Changing an antibody Fv against a Sphaerobacter SnoaL-like protein

The target is a SnoaL-like domain-containing protein from Sphaerobacter: MAAIDLAREYISRVNGRDGSGAAALFAQDGEIIAPVGRVYRGWDAIAAFIEAAPPATTAQIAERTMGTHRVVLHGVVQTPRFAPAQIEWIFDVDGDRIRRLTINHLRD

The starting Fv, numbered sequentially along each chain (H: marks heavy, L: light, and target residues have no prefix): VH: EVQLVQSGAEVKKPGSSVKVSCKASGGSLISSDTNWVRQAPGQGLEWMGGILVVFDITNYAQKFQGRVTITADESTSTAYMELSSLRSEDTAVYFCARGTEKNLNALDIWGQGTMVTVSS VL: QSVLTQPPSASGTPGLRVTISCSGSSSIIGDNDVNWYQHLPGTAPKLLIHSNNKRPSGVPDRFSGSKSGTSASLAISGLQSEDEADYYCAALDSKTSGEVFGGGTKLTVL

Here is the predicted structure of the unmutated complex.
Amino acid sequence: MAAIDLAREYISRVNGRDGSGAAALFAQDGEIIAPVGRVYRGWDAIAAFIEAAPPATTAQIAERTMGTHRVVLHGVVQTPRFAPAQIEWIFDVDGDRIRRLTINHLRD
Amino acid sequence: EVQLVQSGAEVKKPGSSVKVSCKASGGSLISSDTNWVRQAPGQGLEWMGGILVVFDITNYAQKFQGRVTITADESTSTAYMELSSLRSEDTAVYFCARGTEKNLNALDIWGQGTMVTVSS
Amino acid sequence: QSVLTQPPSASGTPGLRVTISCSGSSSIIGDNDVNWYQHLPGTAPKLLIHSNNKRPSGVPDRFSGSKSGTSASLAISGLQSEDEADYYCAALDSKTSGEVFGGGTKLTVL
Repeated sequence: MAAIDLAREYISRVNGRDGSGAAALFAQDGEIIAPVGRVYRGWDAIAAFIEAAPPATTAQIAERTMGTHRVVLHGVVQTPRFAPAQIEWIFDVDGDRIRRLTINHLRD
Repeated sequence: EVQLVQSGAEVKKPGSSVKVSCKASGGSLISSDTNWVRQAPGQGLEWMGGILVVFDITNYAQKFQGRVTITADESTSTAYMELSSLRSEDTAVYFCARGTEKNLNALDIWGQGTMVTVSS
Repeated sequence: QSVLTQPPSASGTPGLRVTISCSGSSSIIGDNDVNWYQHLPGTAPKLLIHSNNKRPSGVPDRFSGSKSGTSASLAISGLQSEDEADYYCAALDSKTSGEVFGGGTKLTVL
């Protein structure tokens, strides 16, 4: 499974509120680095992070592949009470698993 | 079952600032947004603003833009509201509130309120 | 001068029905769901109705809500003395993404 396919599958499972299914795309010791700098390491922590996050709408995803091991997604997240936010997802892939996902809020 | 516990009452002088805390227990700040609502004596409820911690984004009511700052410390599950340049009309009970995982459009869980008195 | 208009007071007789109105605009009530809050003096507000007409767990079925056009209504049947409180409608404003509360209605049970 190519790195871009892993990234797309992650977004699909998160939008479907499938936290455990999204976590399974990661290496066992894989990690999410959240916008506030907190690290969620391992399948249980990653699943809990995804399932605890409030529902959001992601649209207009732009995709960039950087070699065979990194994918960057840029999208817009909309939630109640907040202006649309530009979000960056950086997927670092090792084999057929996500090693690290970094989530950034792109402020203007 | 998430509970929101706020810091204690404060007495402040005009022109100073106040920072009220709101700690979530039984849950995490990233599970919902955290909002601040106040009620001045004899007045209704007034939304001041909120923070969505998972994406580090804020929104403030226009009336408070420039005077209010809402922040969060995810490691302690605590949100903060700071109101600067205090005036006597800022005397109010300040509440934090949030939606649940089931409905983010409504404020289902409320803190106990923090009385802030601004007087000379 | 709340953007959501409620009568400042209402009264009802125990056992009977009372309604509380809330008027707004298309960008508020027209576009967005209406929530209702009960506020007893000295306590935190309590969510009574969300999504126009849905009751959270633990709210008695004698509380009901409705929405039509740019207006919403809270109805309380079987009125009890403990229902004496302030009641607020609230909704998002599509123009600001912020929340708006009505001015509140003080309900007296006679």

All structures here are computed, so every effect on binding is a prediction rather than a measurement.

1. The first mutant pairs H:F55V in CDR-H2 with L:L92F in CDR-L3. The starting design has no reliable placement on the target, so the old residues have no known partners. The mutant is expected to be a weaker binder and is dropped. It also lacks a dependable pose, leaving no contacts to explain why.

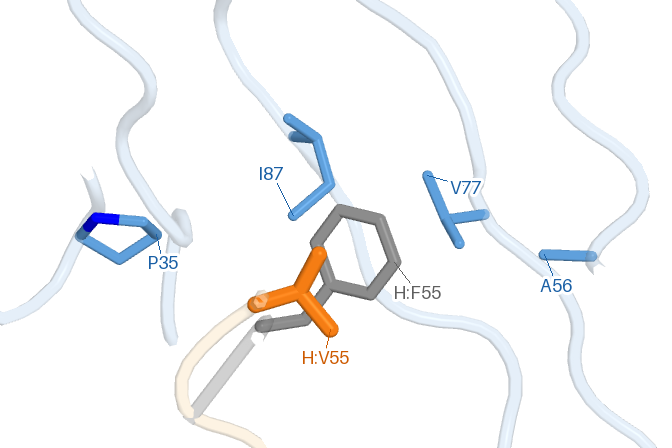
H:F55V near target Pro35, Val77 and Ile87, with the old side chain gray, the new one orange and target residues blue. Each close-up shows one of several predicted models, with close polar atoms joined by dashes; the text counts only contacts that most of the models share.

2. H:I51G, H:F55Y and H:D56F all alter CDR-H2 of the same unplaced starting design. A weaker binder is expected, and the start remains the working design. The pose is still too uncertain to suggest a cause.

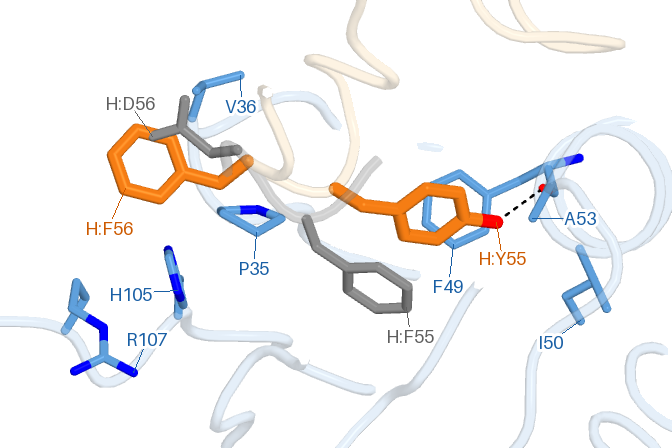
H:F55Y and H:D56F with target Pro35, Val36, Phe49, His105 and Arg107.

3. H:E101A in CDR-H3 joins L:L92I and L:S97Y in CDR-L3, again without known earlier contacts. This mutant is expected to be a far stronger binder and becomes the working design. In the pose that emerges, L:Tyr97 lies along the target loop from Arg81 to Pro84, L:Ile92 rests against Pro80 and Arg81, and H:Ala101 grazes Glu51, Ala52 and Pro55. A broad ring on that loop may help, as may removing an acid near Glu51, but their effects cannot be separated.

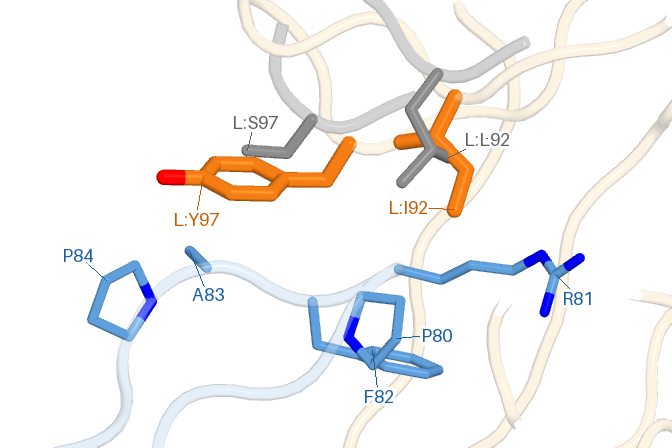
L:S97Y and L:L92I with the target loop from Pro80 to Pro84.

4. Next come H:S32G in CDR-H1, H:F55Y in CDR-H2 and H:D108A in CDR-H3. Only H:Phe55 has steady partners beforehand, the strand residues Val77, Ile87 and Ile103. The result is expected to be a stronger binder, so all three changes carry forward. H:Tyr55 keeps Val77 and Ile87, H:Gly32 brushes Pro54, and H:Ala108 makes no lasting contact. Elsewhere, H:Asn35 and H:Trp47 engage Arg81 as H:Leu107 leaves it, and H:Asp56 forms a salt bridge to Arg107. The benefit may come from this wider resettling.

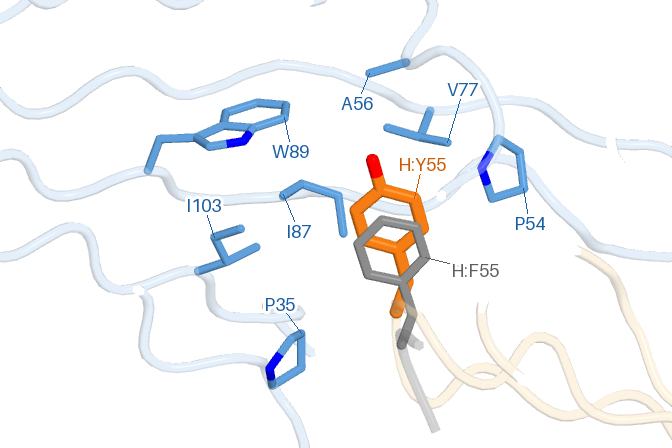
H:F55Y among target Pro54, Val77, Ile87 and Ile103.

5. This mutant carries H:Y55F, H:N105D and L:Y97N. H:Tyr55 sits on Val77 and Ile87, H:Asn105 in CDR-H3 makes a backbone hydrogen bond to Arg81, and L:Tyr97 covers Arg81 through Pro84. It is expected to be a weaker binder. Both heavy-chain replacements keep their contacts, but L:Asn97 misses Ala83 and Pro84, and H:Asn35 loses its bond to Arg81. Reduced coverage of that loop is a plausible cause.

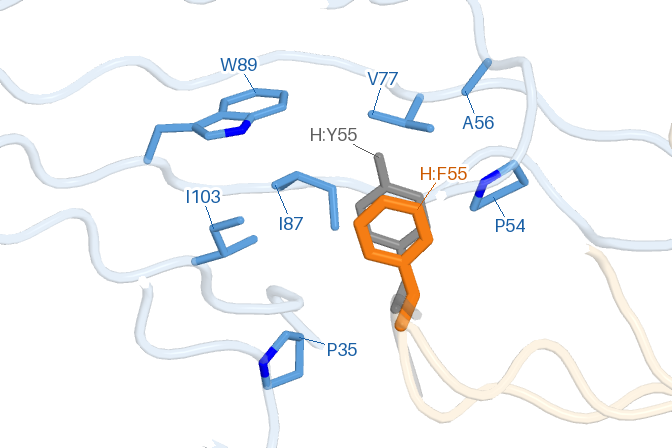
H:Y55F among target Pro54, Val77, Ile87 and Ile103.

6. H:L52I, H:G99D and L:Y97F replace a CDR-H2 leucine against Thr79 and Phe82, a CDR-H3 glycine at the edge of Arg81, and the tyrosine spanning Arg81 to Pro84. Together they are expected to give a much weaker binder. Yet H:Ile52 adds Pro54, H:Asp99 forms a salt bridge to Arg81, and L:Phe97 retains the tyrosine's partners. Burying an acid may cost more than its bridge repays, and H:Ile30 and H:Tyr55 slip off Phe49 and Ile87, respectively.

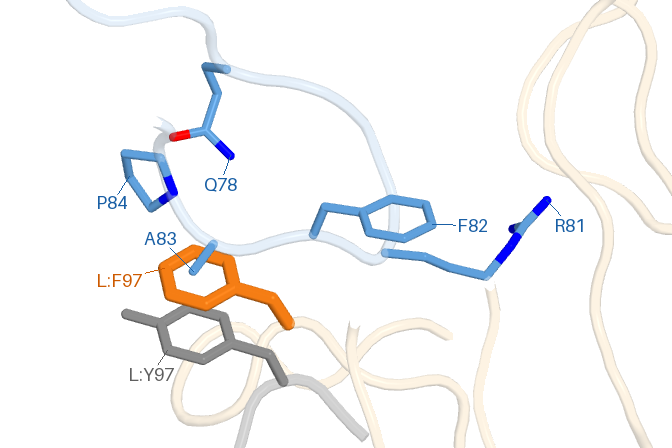
L:Y97F beside target Gln78 and Arg81 through Pro84.

7. H:I51W and H:T58M change CDR-H2 residues that just reach Phe82, while H:N105W changes the asparagine whose backbone bonds to Arg81. The expectation is a far weaker binder. The Fv no longer has a reliable pose. The added bulk may not fit, though there are no contacts to confirm this.

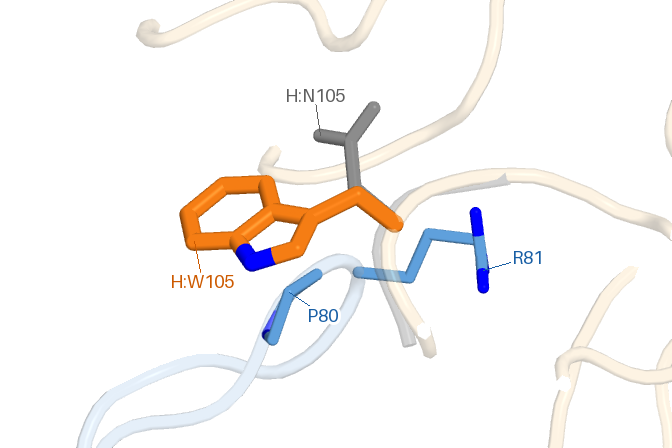
H:N105W near target Pro80 and Arg81, with the mutant laid onto the working design's pose.

8. H:D56V is paired with H:G99S. H:Asp56 touches Val36 and holds Arg107 by a salt bridge and a backbone hydrogen bond, while H:Gly99 skims Arg81. The pair is expected to make a stronger binder, and both enter the working design. H:Val56 gives up Arg107 and nestles against Pro35 and Val36, H:Ser99 still only skims Arg81, and H:Leu107 returns to that arginine. A small hydrophobic side chain probably suits the nonpolar Pro35 patch, although the serine could contribute.

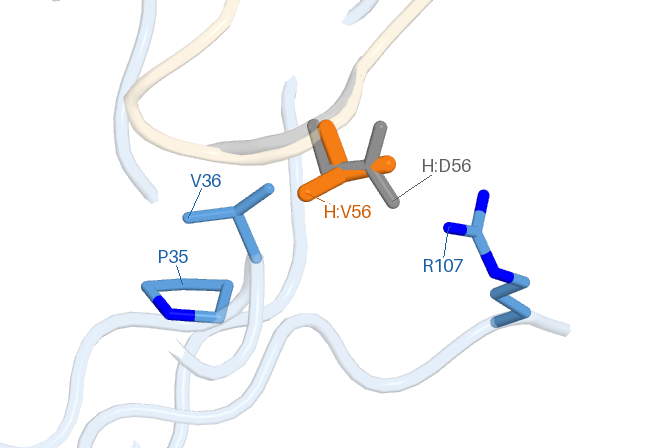
H:D56V with target Pro35, Val36 and Arg107.

9. H:I57P replaces a CDR-H2 isoleucine lying against Phe82, Ala85 and His105, and L:L92's earlier replacement, which meets Pro80 and Arg81, is changed by L:I92V. This mutant is expected to be a much weaker binder. Both new residues make only glancing contact, and H:Ile30 loses Phe49 and Ala52. The shorter side chains probably leave gaps, and proline may also strain the loop.

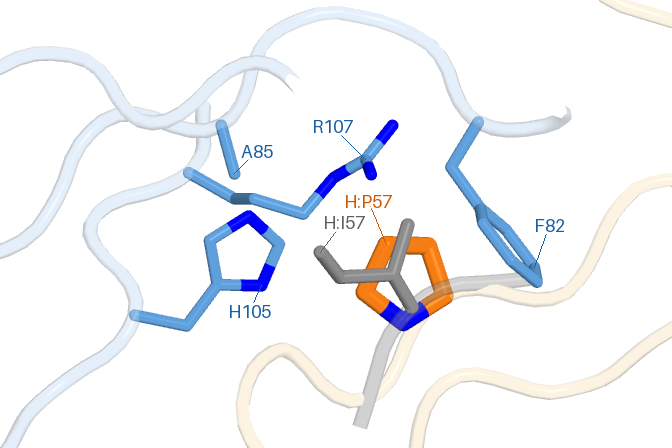
H:I57P with target Phe82, Ala85, His105 and Arg107.

10. H:L104D and H:L107Y both fall in CDR-H3. H:Leu104 contacts Pro54, Thr79 and Pro80 and bonds to Arg81 through its backbone, while H:Leu107 leans on Arg81. A far weaker binder is expected. H:Tyr107 adds a hydrogen bond to Arg81, but H:Asp104 has no steady partner. Losing the leucine that bridges two target loops is the likeliest cost.

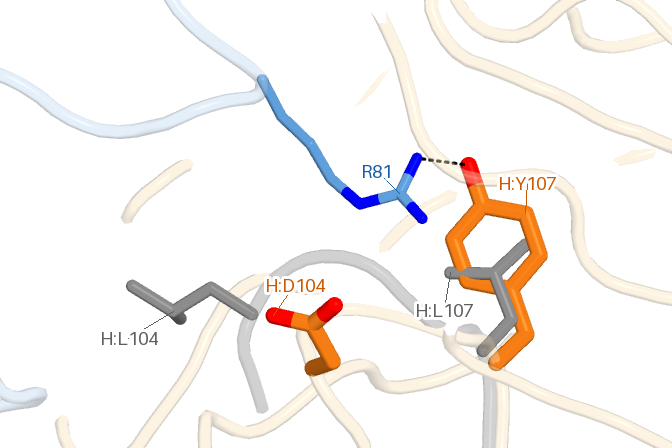
H:L104D and H:L107Y near target Arg81, with the old binder laid onto the new pose.

11. H:G32D, H:G50P and L:Y97R alter a glycine grazing Ala52, a CDR-H2 glycine grazing Phe82, and the tyrosine along Arg81 to Pro84. The combination is expected to be a much weaker binder. H:Asp32 stays peripheral and H:Pro50 presses on Phe82, while L:Arg97 loses Ala83 and Pro84. A positive charge beside Arg81 may be unfavorable, and the proline may displace H:Asn59, which leaves Phe82.

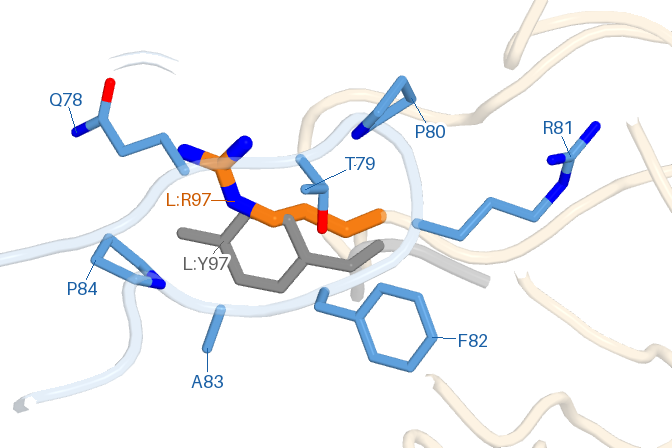
L:Y97R along the target loop from Gln78 to Pro84.

12. H:V54S changes a CDR-H2 valine touching Phe49 and Pro54, and H:L107P changes the leucine on Arg81. These are expected to yield a weaker binder. H:Pro107 keeps Arg81, but H:Ser54 meets only Ala53. New hydrogen bonds appear elsewhere, apparently too little to offset the lost hydrophobic contact or a stiffer CDR-H3.

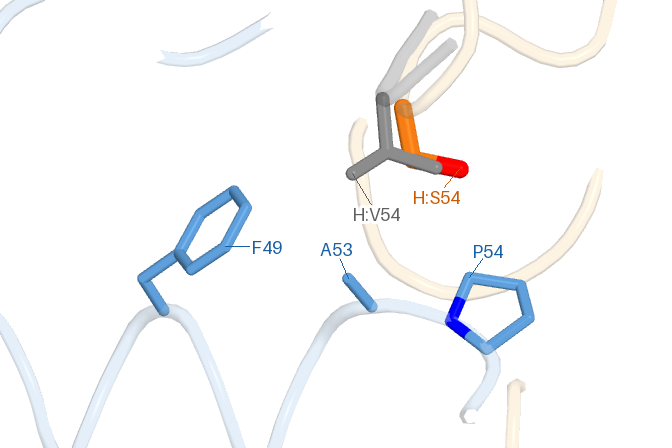
H:V54S with target Phe49, Ala53 and Pro54.

13. H:N35S in CDR-H1 accompanies H:L52F. The asparagine now only brushes Arg81, and the leucine rests on Thr79 and Phe82. The mutant is expected to be a weaker binder than the working design. H:Ser35 remains marginal and H:Phe52 adds Pro54, but H:Val56 loses Pro35 and Val36, and H:Ile30 loses Phe49. The larger ring may nudge its neighbors out of place.

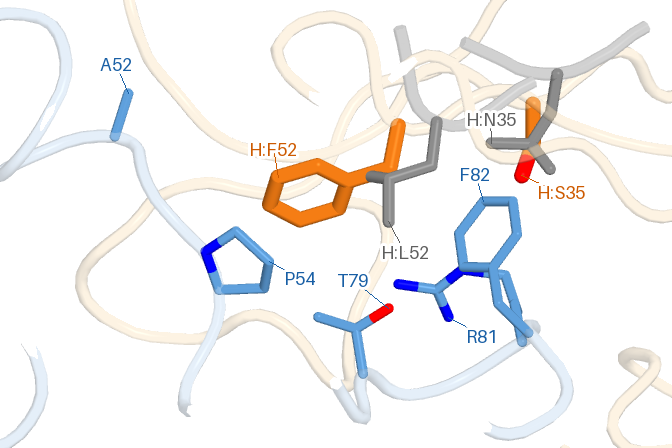
H:L52F and H:N35S with target Pro54, Thr79, Arg81 and Phe82.

14. H:L52A, H:V54A and H:Y55F cluster in CDR-H2. The leucine meets Thr79 and Phe82, the valine Phe49 and Pro54, and the tyrosine Pro54, Val77 and Ile87. A weaker binder is the expected result. H:Phe55 gains Ile103 and a backbone hydrogen bond to His105, but H:Ala52 retains only Phe82 and H:Ala54 reaches only Ala53. The alanines probably give up too much nonpolar surface.

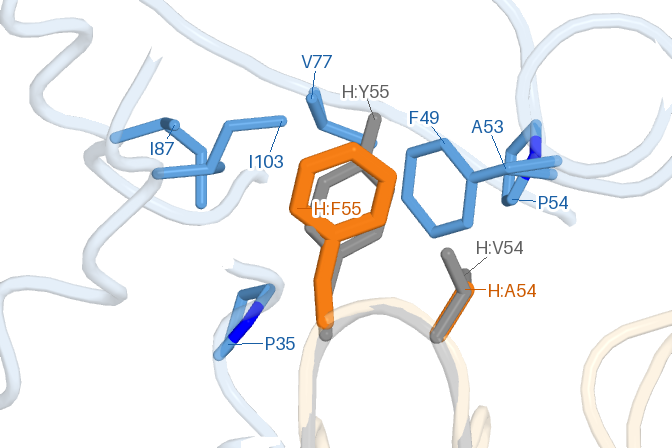
H:Y55F and H:V54A with target Phe49, Ala53, Pro54, Val77, Ile87 and Ile103.

15. H:L52F and L:Y97G change the leucine on Thr79 and Phe82 and the tyrosine over Arg81 to Pro84. This pairing is expected to be a far weaker binder. H:Phe52 again adds Pro54, while L:Gly97 hardly reaches the loop. The setback exceeds that of mutant 13, which shares H:L52F, suggesting that the missing tyrosine ring matters.

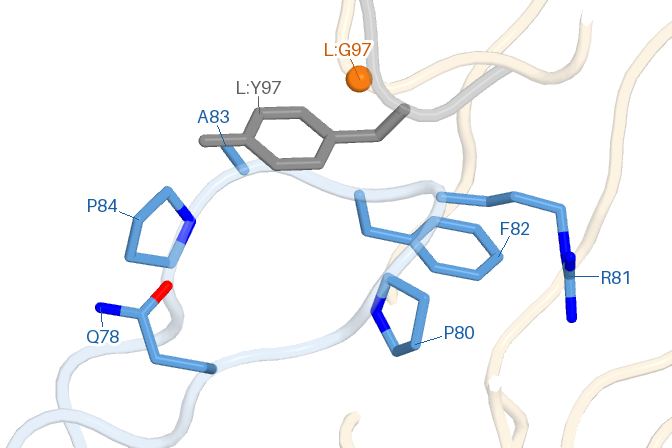
L:Y97G beside target Gln78 and Pro80 through Pro84.

16. H:I30L in CDR-H1 joins H:L104V and H:L107E. H:Ile30 lies against Tyr40, Phe49 and Ala52, H:Leu104 against Pro54, Thr79 and Pro80, and H:Leu107 against Arg81. The three are expected to produce a much weaker binder. Of those partners, H:Leu30 keeps only Tyr40 and H:Val104 only Pro80, while H:Glu107 forms a salt bridge to Arg81. Side-chain fit seems to matter more here than an added charge pair.

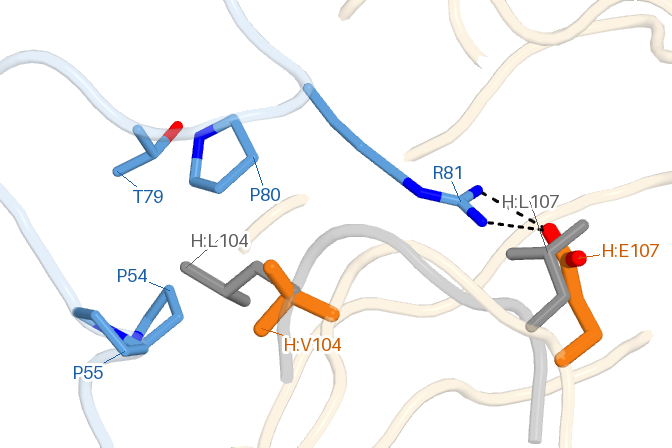
H:L104V and H:L107E with target Pro54, Thr79, Pro80 and Arg81.

17. H:I30E comes with H:I57L and H:N59M in CDR-H2. H:Ile30 touches Tyr40, Phe49 and Ala52, and H:Ile57 touches Phe82, Ala85 and His105. H:Asn59 meets Phe82 and hydrogen-bonds to the backbone of Arg81. The mutant is expected to be a weaker binder. H:Glu30 trades its nonpolar contacts for a salt bridge to Arg38 and a hydrogen bond to Tyr40, H:Leu57 keeps its partners, and H:Met59 loses the bond to Arg81. Either the trade or the lost bond could be responsible.

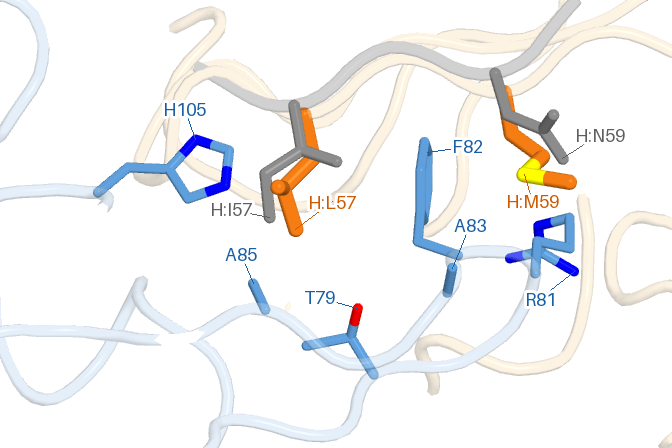
H:I57L and H:N59M with target Arg81, Phe82, Ala85 and His105.

The best design overall is mutant 8, which carries H:S32G, H:F55Y, H:D56V, H:G99S, H:E101A, H:D108A, L:L92I and L:S97Y. It has a confidently modeled interface and is expected to be a far stronger binder than the start.

Its sequence: VH: EVQLVQSGAEVKKPGSSVKVSCKASGGSLISGDTNWVRQAPGQGLEWMGGILVVYVITNYAQKFQGRVTITADESTSTAYMELSSLRSEDTAVYFCARSTAKNLNALAIWGQGTMVTVSS VL: QSVLTQPPSASGTPGLRVTISCSGSSSIIGDNDVNWYQHLPGTAPKLLIHSNNKRPSGVPDRFSGSKSGTSASLAISGLQSEDEADYYCAAIDSKTYGEVFGGGTKLTVL

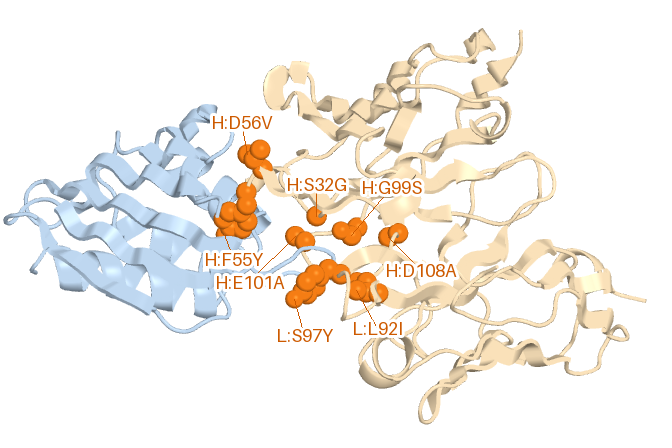
The whole final complex, with the target pale blue, the binder pale orange and side chains that differ from the start as orange spheres.

The predictions favor a binder that wraps the target loop from Thr79 to Pro84, though changes always came in groups, so single-position preferences are inferences. A tyrosine at L:97 covers much of the loop, supported by branched hydrophobic side chains at L:Ile92, H:Leu52, H:Ile57, H:Leu104 and H:Leu107. Arg81 is the polar hub, taking salt bridges from H:Asp33 and L:Glu99, hydrogen bonds from the backbones of H:Leu104 and H:Asn105, and a bond to its own backbone from H:Asn59.

Beside that loop, the predictions favor closely fitting, mostly nonpolar residues: H:Ile30 and H:Val54 at Phe49, a small H:Ala101 at Ala52, an aromatic ring at H:55 over Val77 and Ile87, and H:Val56 at Pro35 and Val36. Framework residue H:Glu74 adds polar contacts to Arg38 and Tyr40. The patterns to avoid are shrinking these hydrophobic side chains, crowding the loops with tryptophan, introducing prolines, and adding further acids around Arg81 at the expense of packing.